# Mutating a minibinder against a CHK kinase-like protein

The target is a CHK kinase-like domain-containing protein from Sphingobium sp. ba1.

Target sequence: MELHKFKRELLERLGTTERELFAGMVANKKHQATLPQTLLHGDLHIGNTYRMPDFSVGLHDWQLCVKGFALHDVTYIINTALSIAERRRHERELLDYYRDQLIELGVRSPPTLEMLWTEHRRAALWTLYIGWLTCPPESYGWETMAVALLRVSTAVEDHGTLALVRETL

Starting binder sequence: RRRRRRLRRLVSEILDDADDDDDDDDDLGFFLAKILIRELIKVTLSGNPEDYMFIFDIAIFFSLFSPKEIRRAMPLAFDLIEEED

Predicted starting complex, target first:
């Protein structure tokens, strides 16, 4: 119950609404369909891409999406597993590490760090909306969800994620 | 069951490596993130969707060991409750 008030306060602080975030998820889907497949996938052996799920379906599609969009998952880890201070200090280095691991595992033409950075900033919307705003309160408990929501909301602010997304609405 | 058992094993390995690092919790999150990113790439290559959920559960579990983040979140939650908007 009180988690809903916390989520509303975060949206007001971000200067957005759930409706705008949903429209942003649709716009990100269209944008990502125009990107090189090697940018969106960490696995060259899966040359066929999963389509982004219909965002009207909920958490079950989040689970299915993980296989097709490794950068979204890397951004999720960076935005939730680190304290805000750790993320601000290390997130570029973690994207560099991700790129190095792709090369080590046989990816021949990995994305540039510049492309990874830009799409990492955009993907914070995915972490916010699919990862935590739509998550039922009983999944992880109040304190865990509040920490995750605060971490990811701050990442959205830091990265100018809404400005990037609004350019494509 | 298999998801929780794998989670416990991975967390135990991380905690064993990070023993005695109480004043460098910034390094713990960074170390965890590197491990999780490596495991994510391996799981992506394997194609087993159940293994993805374990990676995210571990990330969430370690957020419970970051008292700075918990303390930062709790005042906001308490402010919302006390105001009773």
């Amino acid at each position: 119950m009180e988690l809903h008030k916390f989520k509303r306060e975060l949206l007001e602080r971000l200067g957005t609404t759930e409706r705008e975030l949903f429209a942003g998820m649709v716009a990100n889907k269209k944008h990502q369909a125009t990107l090189p497949q090697t940018l969106l996938h960490g696995d060259l052996h899966i040359g066929n891409t999963y389509r982004m799920p219909d965002f009207s379906v909920g958490l079950h599609d989040w689970q299915l999406c993980v296989k097709g969009f490794a950068l979204h998952d890397v951004t999720y880890i960076i935005n939730t597993a680190l304290s805000i201070a750790e993320r601000r200090r290390h997130e570029r280095e973690l994207l560099d590490y991700y790129r190095d691991q792709l090369i080590e595992l046989g990816v021949r033409s990995p994305p540039t760090l510049e492309m990874l950075w830009t799409e990492h900033r955009r993907a914070a919307l995915w972490t916010l909306y699919i990862g935590w705003l739509t998550c039922p309160p009983e999944s992880y408990g109040w304190e865990t969800m509040a920490v995750a929501l605060l971490r990811v909301s701050t990442a959205v602010e830091d990265h100018g994620t809404l400005a990037l997304v609004r350019e494509t609405l | 069951r298999r998801r929780r058992r794998r989670l416990r094993r991975l967390v135990s390995e991380i905690l064993d490596d990070a023993d005695d690092d109480d004043d460098d919790d910034d390094d713990l999150g960074f170390f965890l993130a590197k491990i999780l990113i490596r495991e994510l790439i391996k799981v992506t290559l394997s194609g087993n969707p159940e293994d993805y959920m374990f990676i995210f559960d571990i990330a969430i579990f370690f957020s419970l060991f970051s008292p700075k983040e918990i303390r930062r979140a709790m005042p906001l939650a308490f402010d919302l409750i006390e105001e009773e908007d």

All structures and binding effects described here are computed predictions, and none has been measured.

1. The binder mutant T44Q, L45M, P49E, Y52R is predicted to bind more tightly than the starting design and becomes the baseline. T44 and Y52 only graze the target, whereas Q44 hydrogen-bonds to target D73 and the backbone of A70, and R52 forms a salt bridge with D73. At position 45, packing moves from target L105 to W62, while position 49 has no lasting contact. Polar partners for the acidic D73 plausibly explain the gain, though no mutation is tested alone.

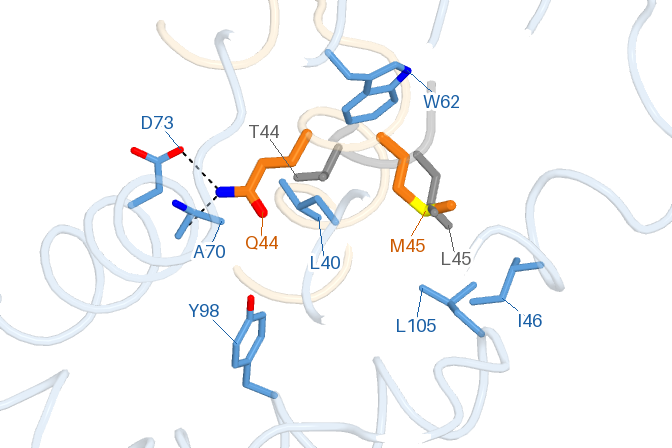
T44Q and L45M, with old side chains in gray, new ones in orange and target residues, including W62, A70 and D73, in blue. Here and below, any dashes link polar atoms that lie close in one sampled model; some don't hold up in repeat predictions, and the text doesn't count them.

2. With L36K, I41T, G47K and L76F, computed binding goes down sharply. No reliable complex emerges, so only the old contacts offer clues. L36 rests on target I77, and I41 sits among target Y98, Q101, L102 and L105. Charged or polar replacements probably suit these largely nonpolar surfaces poorly.

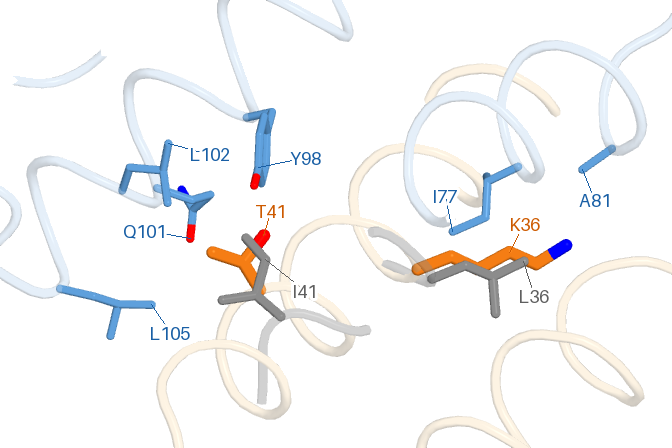
I41T and L36K with target I77, Y98, L102 and L105.

3. Computed binding goes up with D26E, L40M, S46E and I60V, and all are carried forward. V60 keeps the isoleucine's contacts with target W132 and Y140, while M40 retains target D73 and I77 but leaves V74. Positions 26 and 46 make little or no contact. The binder shifts and its R38 meets target Y97, but the contacts give no clear cause for the gain.

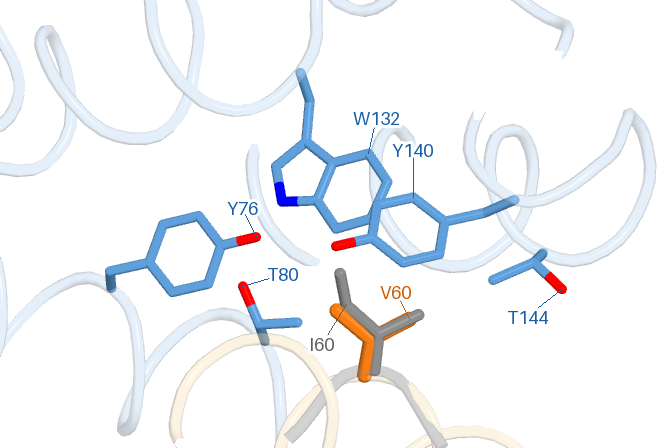
I60V with target Y76, W132 and Y140.

4. E26G with F56Y leaves computed binding about level, so the baseline stands. Y56 preserves the packing on target D73 and Y76, adds a hydrogen bond to D73 and reaches W126, while position 26 stays marginal. Extra contacts need not bring a net benefit.

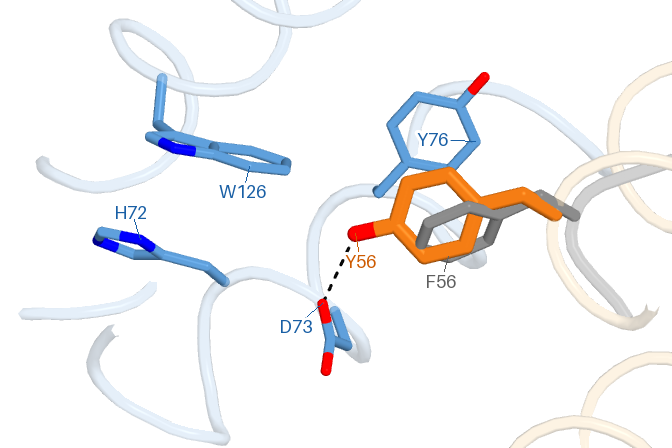
F56Y with target D73, Y76 and W126.

5. The mutant A33Y, Q44E, R52E, F62L is predicted to bind far more weakly and cannot be placed with confidence. Binder Q44 and R52, both partners of target D73, become acidic and would be expected to repel it. Tyrosine may also crowd the spot where A33 meets target L94.

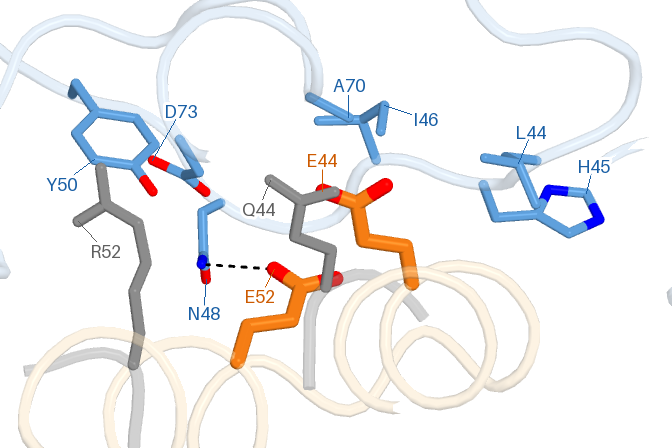
Q44E and R52E with target A70 and D73.

6. Combining K34Y, I37V, R38L and F56W sends computed binding steeply down, leaving no dependable structure. In the baseline, K34, I37 and R38 all lie against target Y97, and I37 also reaches target V74, I78, L94 and Y98. Disturbing this cluster may be costly, as may fitting tryptophan beside target D73 and Y76.

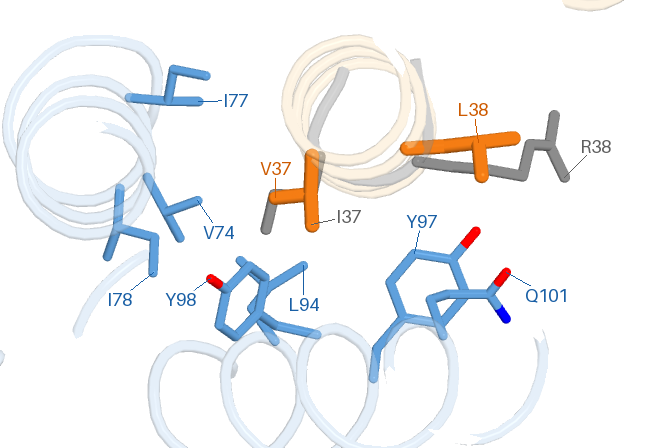
I37V and R38L with target V74, L94, Y97 and Y98.

7. F56V and S63Q make little difference to computed binding and are not kept. The smaller V56 holds target Y76 but loses D73. Position 63 trades a backbone hydrogen bond to target R151 for packing on T80, V147, A148 and R151. The effects may be small, or they may cancel.

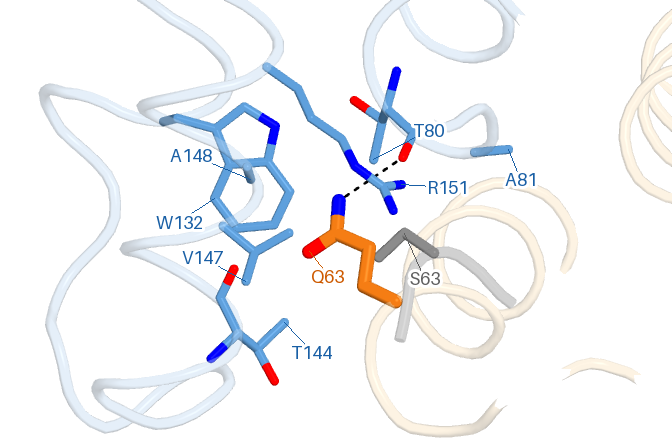
S63Q with target T80, V147, A148 and R151.

8. With F30S, M40F, I41L and F62Y, the binder is predicted to bind much more weakly, and its placement is uncertain. Serine probably cannot replace the packing of F30 on target H90, E93 and L94. The mutations at 40 and 41 keep hydrophobic character but alter shape, which may spoil the fit around target I77 and Y98.

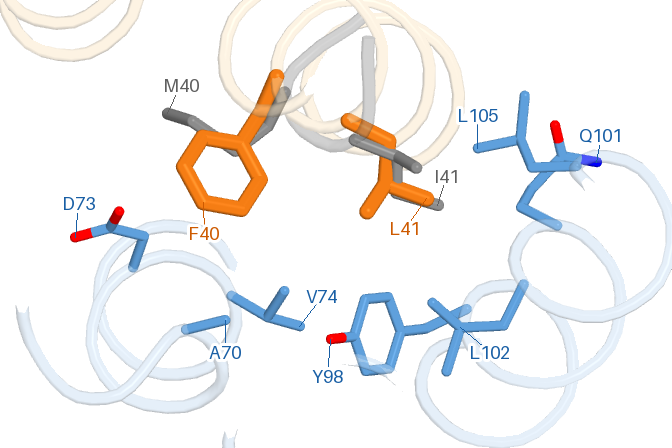
I41L and M40F with target D73, V74, Y98 and L102.

9. Computed binding goes far down for L36F, E46D and R52G. F36 still meets target I77, and position 46 remains free. Glycine, however, removes the salt bridge to target D73, and binder R38 loses target Y97. The missing bridge is a likely cause, and glycine may also destabilize the binder's helix.

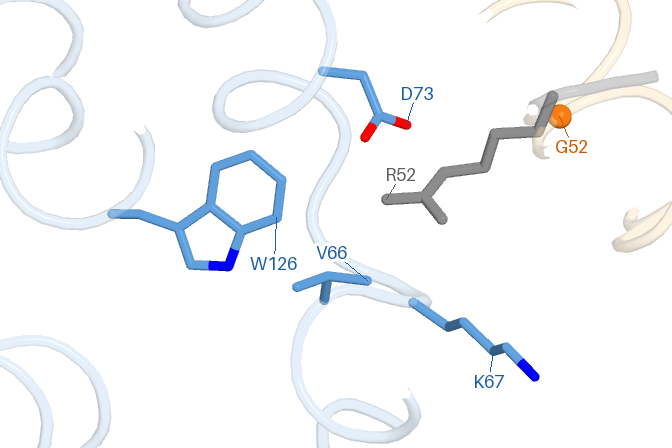
R52G with target V66, K67 and D73.

10. The mutant R52F, F56Y is predicted to bind more weakly. F52 lies against target V66 and D73 but cannot form a salt bridge, while Y56 again hydrogen-bonds to D73. Because F56Y is tolerated in mutant 4, losing the arginine is the likelier cause.

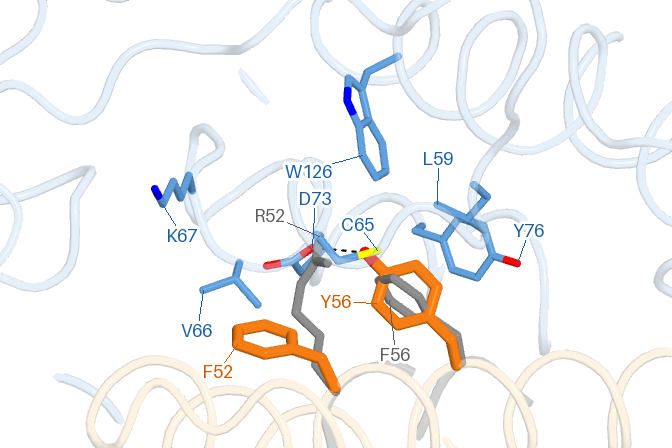
F56Y and R52F with target V66, D73, Y76 and W126.

11. I41D and F62I bring computed binding down by a large margin. D41 keeps target Y98 but loses Q101, L102 and L105, whereas I62 gains firmer contact with target A81. A short, charged side chain in this leucine-lined patch probably sacrifices packing and is costly to strip of water.

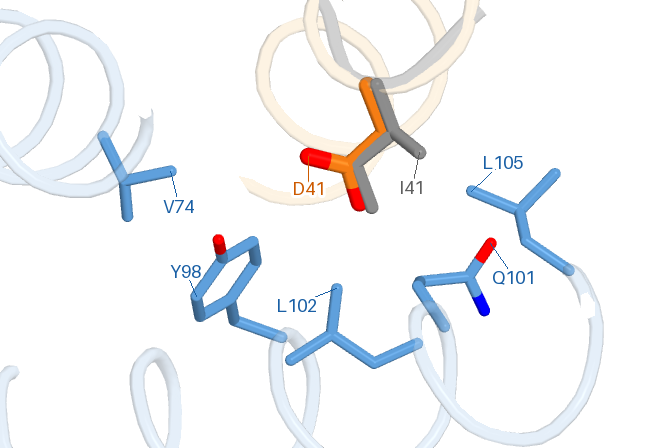
I41D with target Y98, Q101, L102 and L105.

12. The mutant G29A, F30I is predicted to bind more tightly and becomes the baseline. I30 keeps target H90 and exchanges E93 and L94 for the nonpolar L82. Binder E26 gains a hydrogen bond to target H90, despite approaching the like-charged E86. A29 hardly contacts the target, so any contribution from it may come through helix stability.

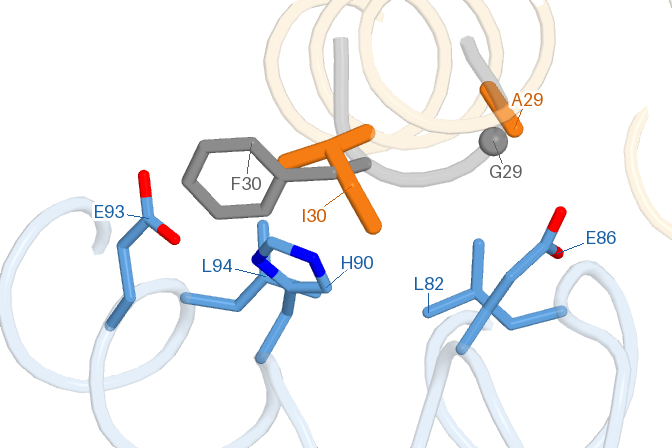
F30I and G29A with target L82, E86 and H90.

13. With R38H, M45F, N48Y and L64R, computed binding goes down. H38 keeps the hydrogen bond to target Q101 but loses the arginine's salt bridge to E104 and packing on L105. The binder shifts, parting its I41 from target L102 and its K42 from target L105. F45 and Y48 add little contact, and a new hydrogen bond from R64 to target T144 apparently cannot compensate.

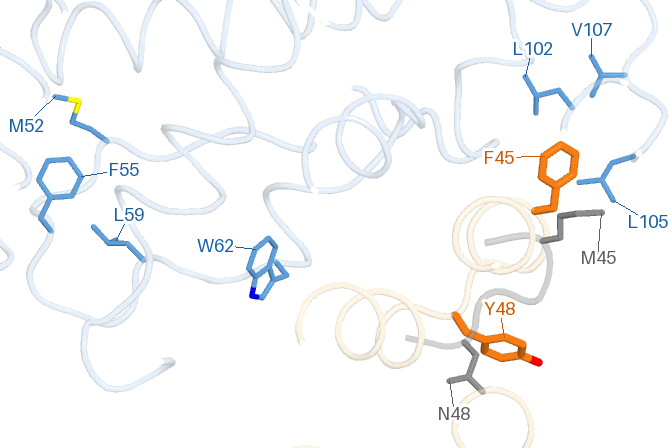
M45F and N48Y with target L102, L105 and V107.

14. Computed binding is essentially unchanged by Q44R and L64F, and neither is retained. R44 replaces the hydrogen bond to target D73 with a salt bridge, and F64 extends the packing from target T144 to V147. Either glutamine or arginine seems able to partner D73 from position 44.

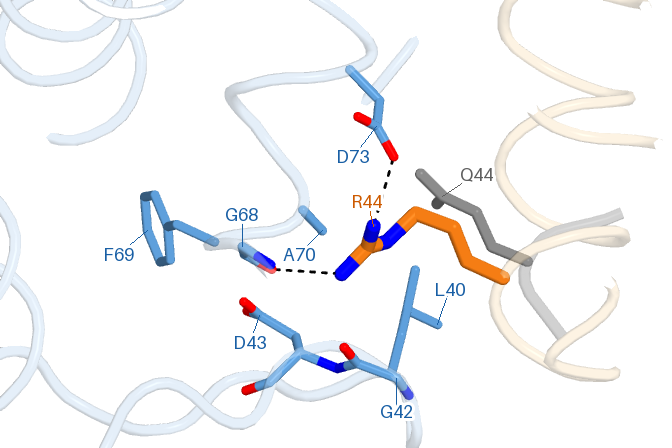
Q44R with target A70 and D73.

15. A33V, F56L and D85S send computed binding up and join the baseline. V33 keeps target L94 and adds L82, L56 preserves contact with target D73 and Y76, and position 85 stays out of the interface. Binder A59, V60 and F62 gain packing on target I77, Y76 and A81, respectively, suggesting that their helix sits more snugly.

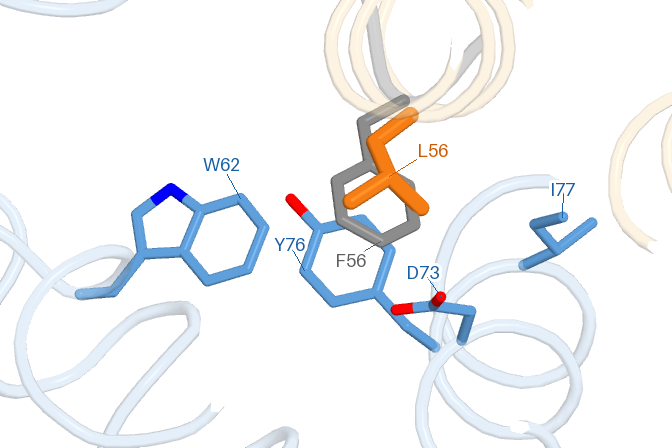
F56L with target D73, Y76 and I77.

16. With F62M and F65N, the binder is predicted to bind more tightly, and both mutations are kept. Their own contacts do not explain this: position 62 still rests on target A81, and position 65 still has no stable partner. Elsewhere, binder V33 reaches target I77, K34 gains a backbone hydrogen bond to target Y97 and L64 meets target E143, while S63 leaves target T80.

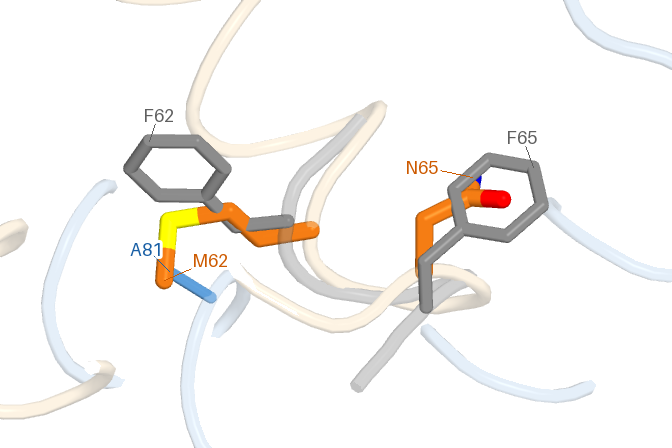
F62M and F65N with target A81.

17. For Q44F, L56R and V60T, computed binding goes down sharply. F44 lies against target H41, G68, F69 and A70 but loses the glutamine's hydrogen bonds. R56 forms a salt bridge with target D73 and T60 hydrogen-bonds to target Y76, yet binder R52 loses its packing on D73, and binder K34 and S63 lose backbone hydrogen bonds. The new polar contacts apparently fail to make up for those displaced.

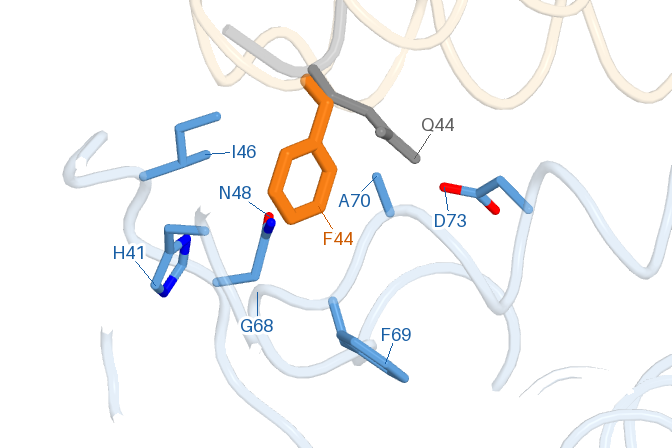
Q44F with target H41, F69, A70 and D73.

The best design is mutant 16, which accumulates the mutations of mutants 1, 3, 12, 15 and 16. It is predicted to bind far more tightly than the starting design, and its interface is modelled with confidence.

Final binder sequence: RRRRRRLRRLVSEILDDADDDDDDDEDLAIFLVKILIREMIKVQMEGNEEDRMFILDIAVFMSLNSPKEIRRAMPLAFDLIEEES

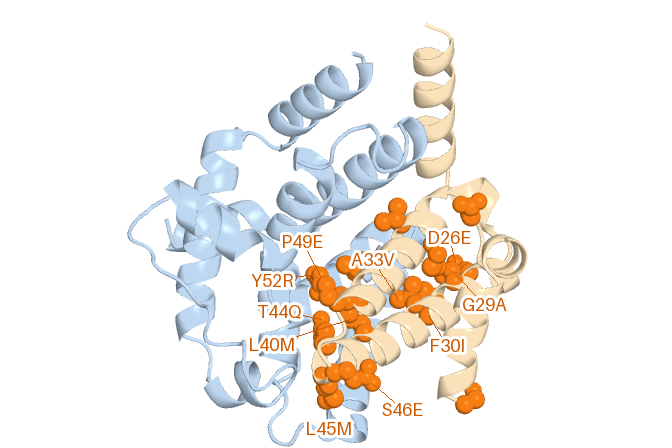
The final complex, with the target in pale blue, the binder in pale orange and side chains that differ from the start as orange spheres.

The predictions favor a binder that lays the nonpolar faces of its third and fourth helices against this target. On the third helix, I30, V33, L36, I37 and M40 cover the surface around target V74, I77, L82, L94 and Y97, and I41 fits among target Y98, L102 and L105. On the fourth, modest nonpolar side chains suffice: L56 and V60 around target Y76, M62 on target A81, and L64 by target T144 and V147.

The favored polar arrangement centers on target D73, with a hydrogen-bond donor at binder position 44 and arginine at 52. Binder K34 and R38 add salt bridges to target E93 and E104.

The predictions disfavor acidic residues facing target D73, the loss of binder R52, and polar or charged residues at binder positions 36 and 41. Aromatic replacements at 33, 36, 40 and 44 appear only in mutants predicted to bind far more weakly. Because every mutant combines mutations, these preferences for individual positions remain inferences.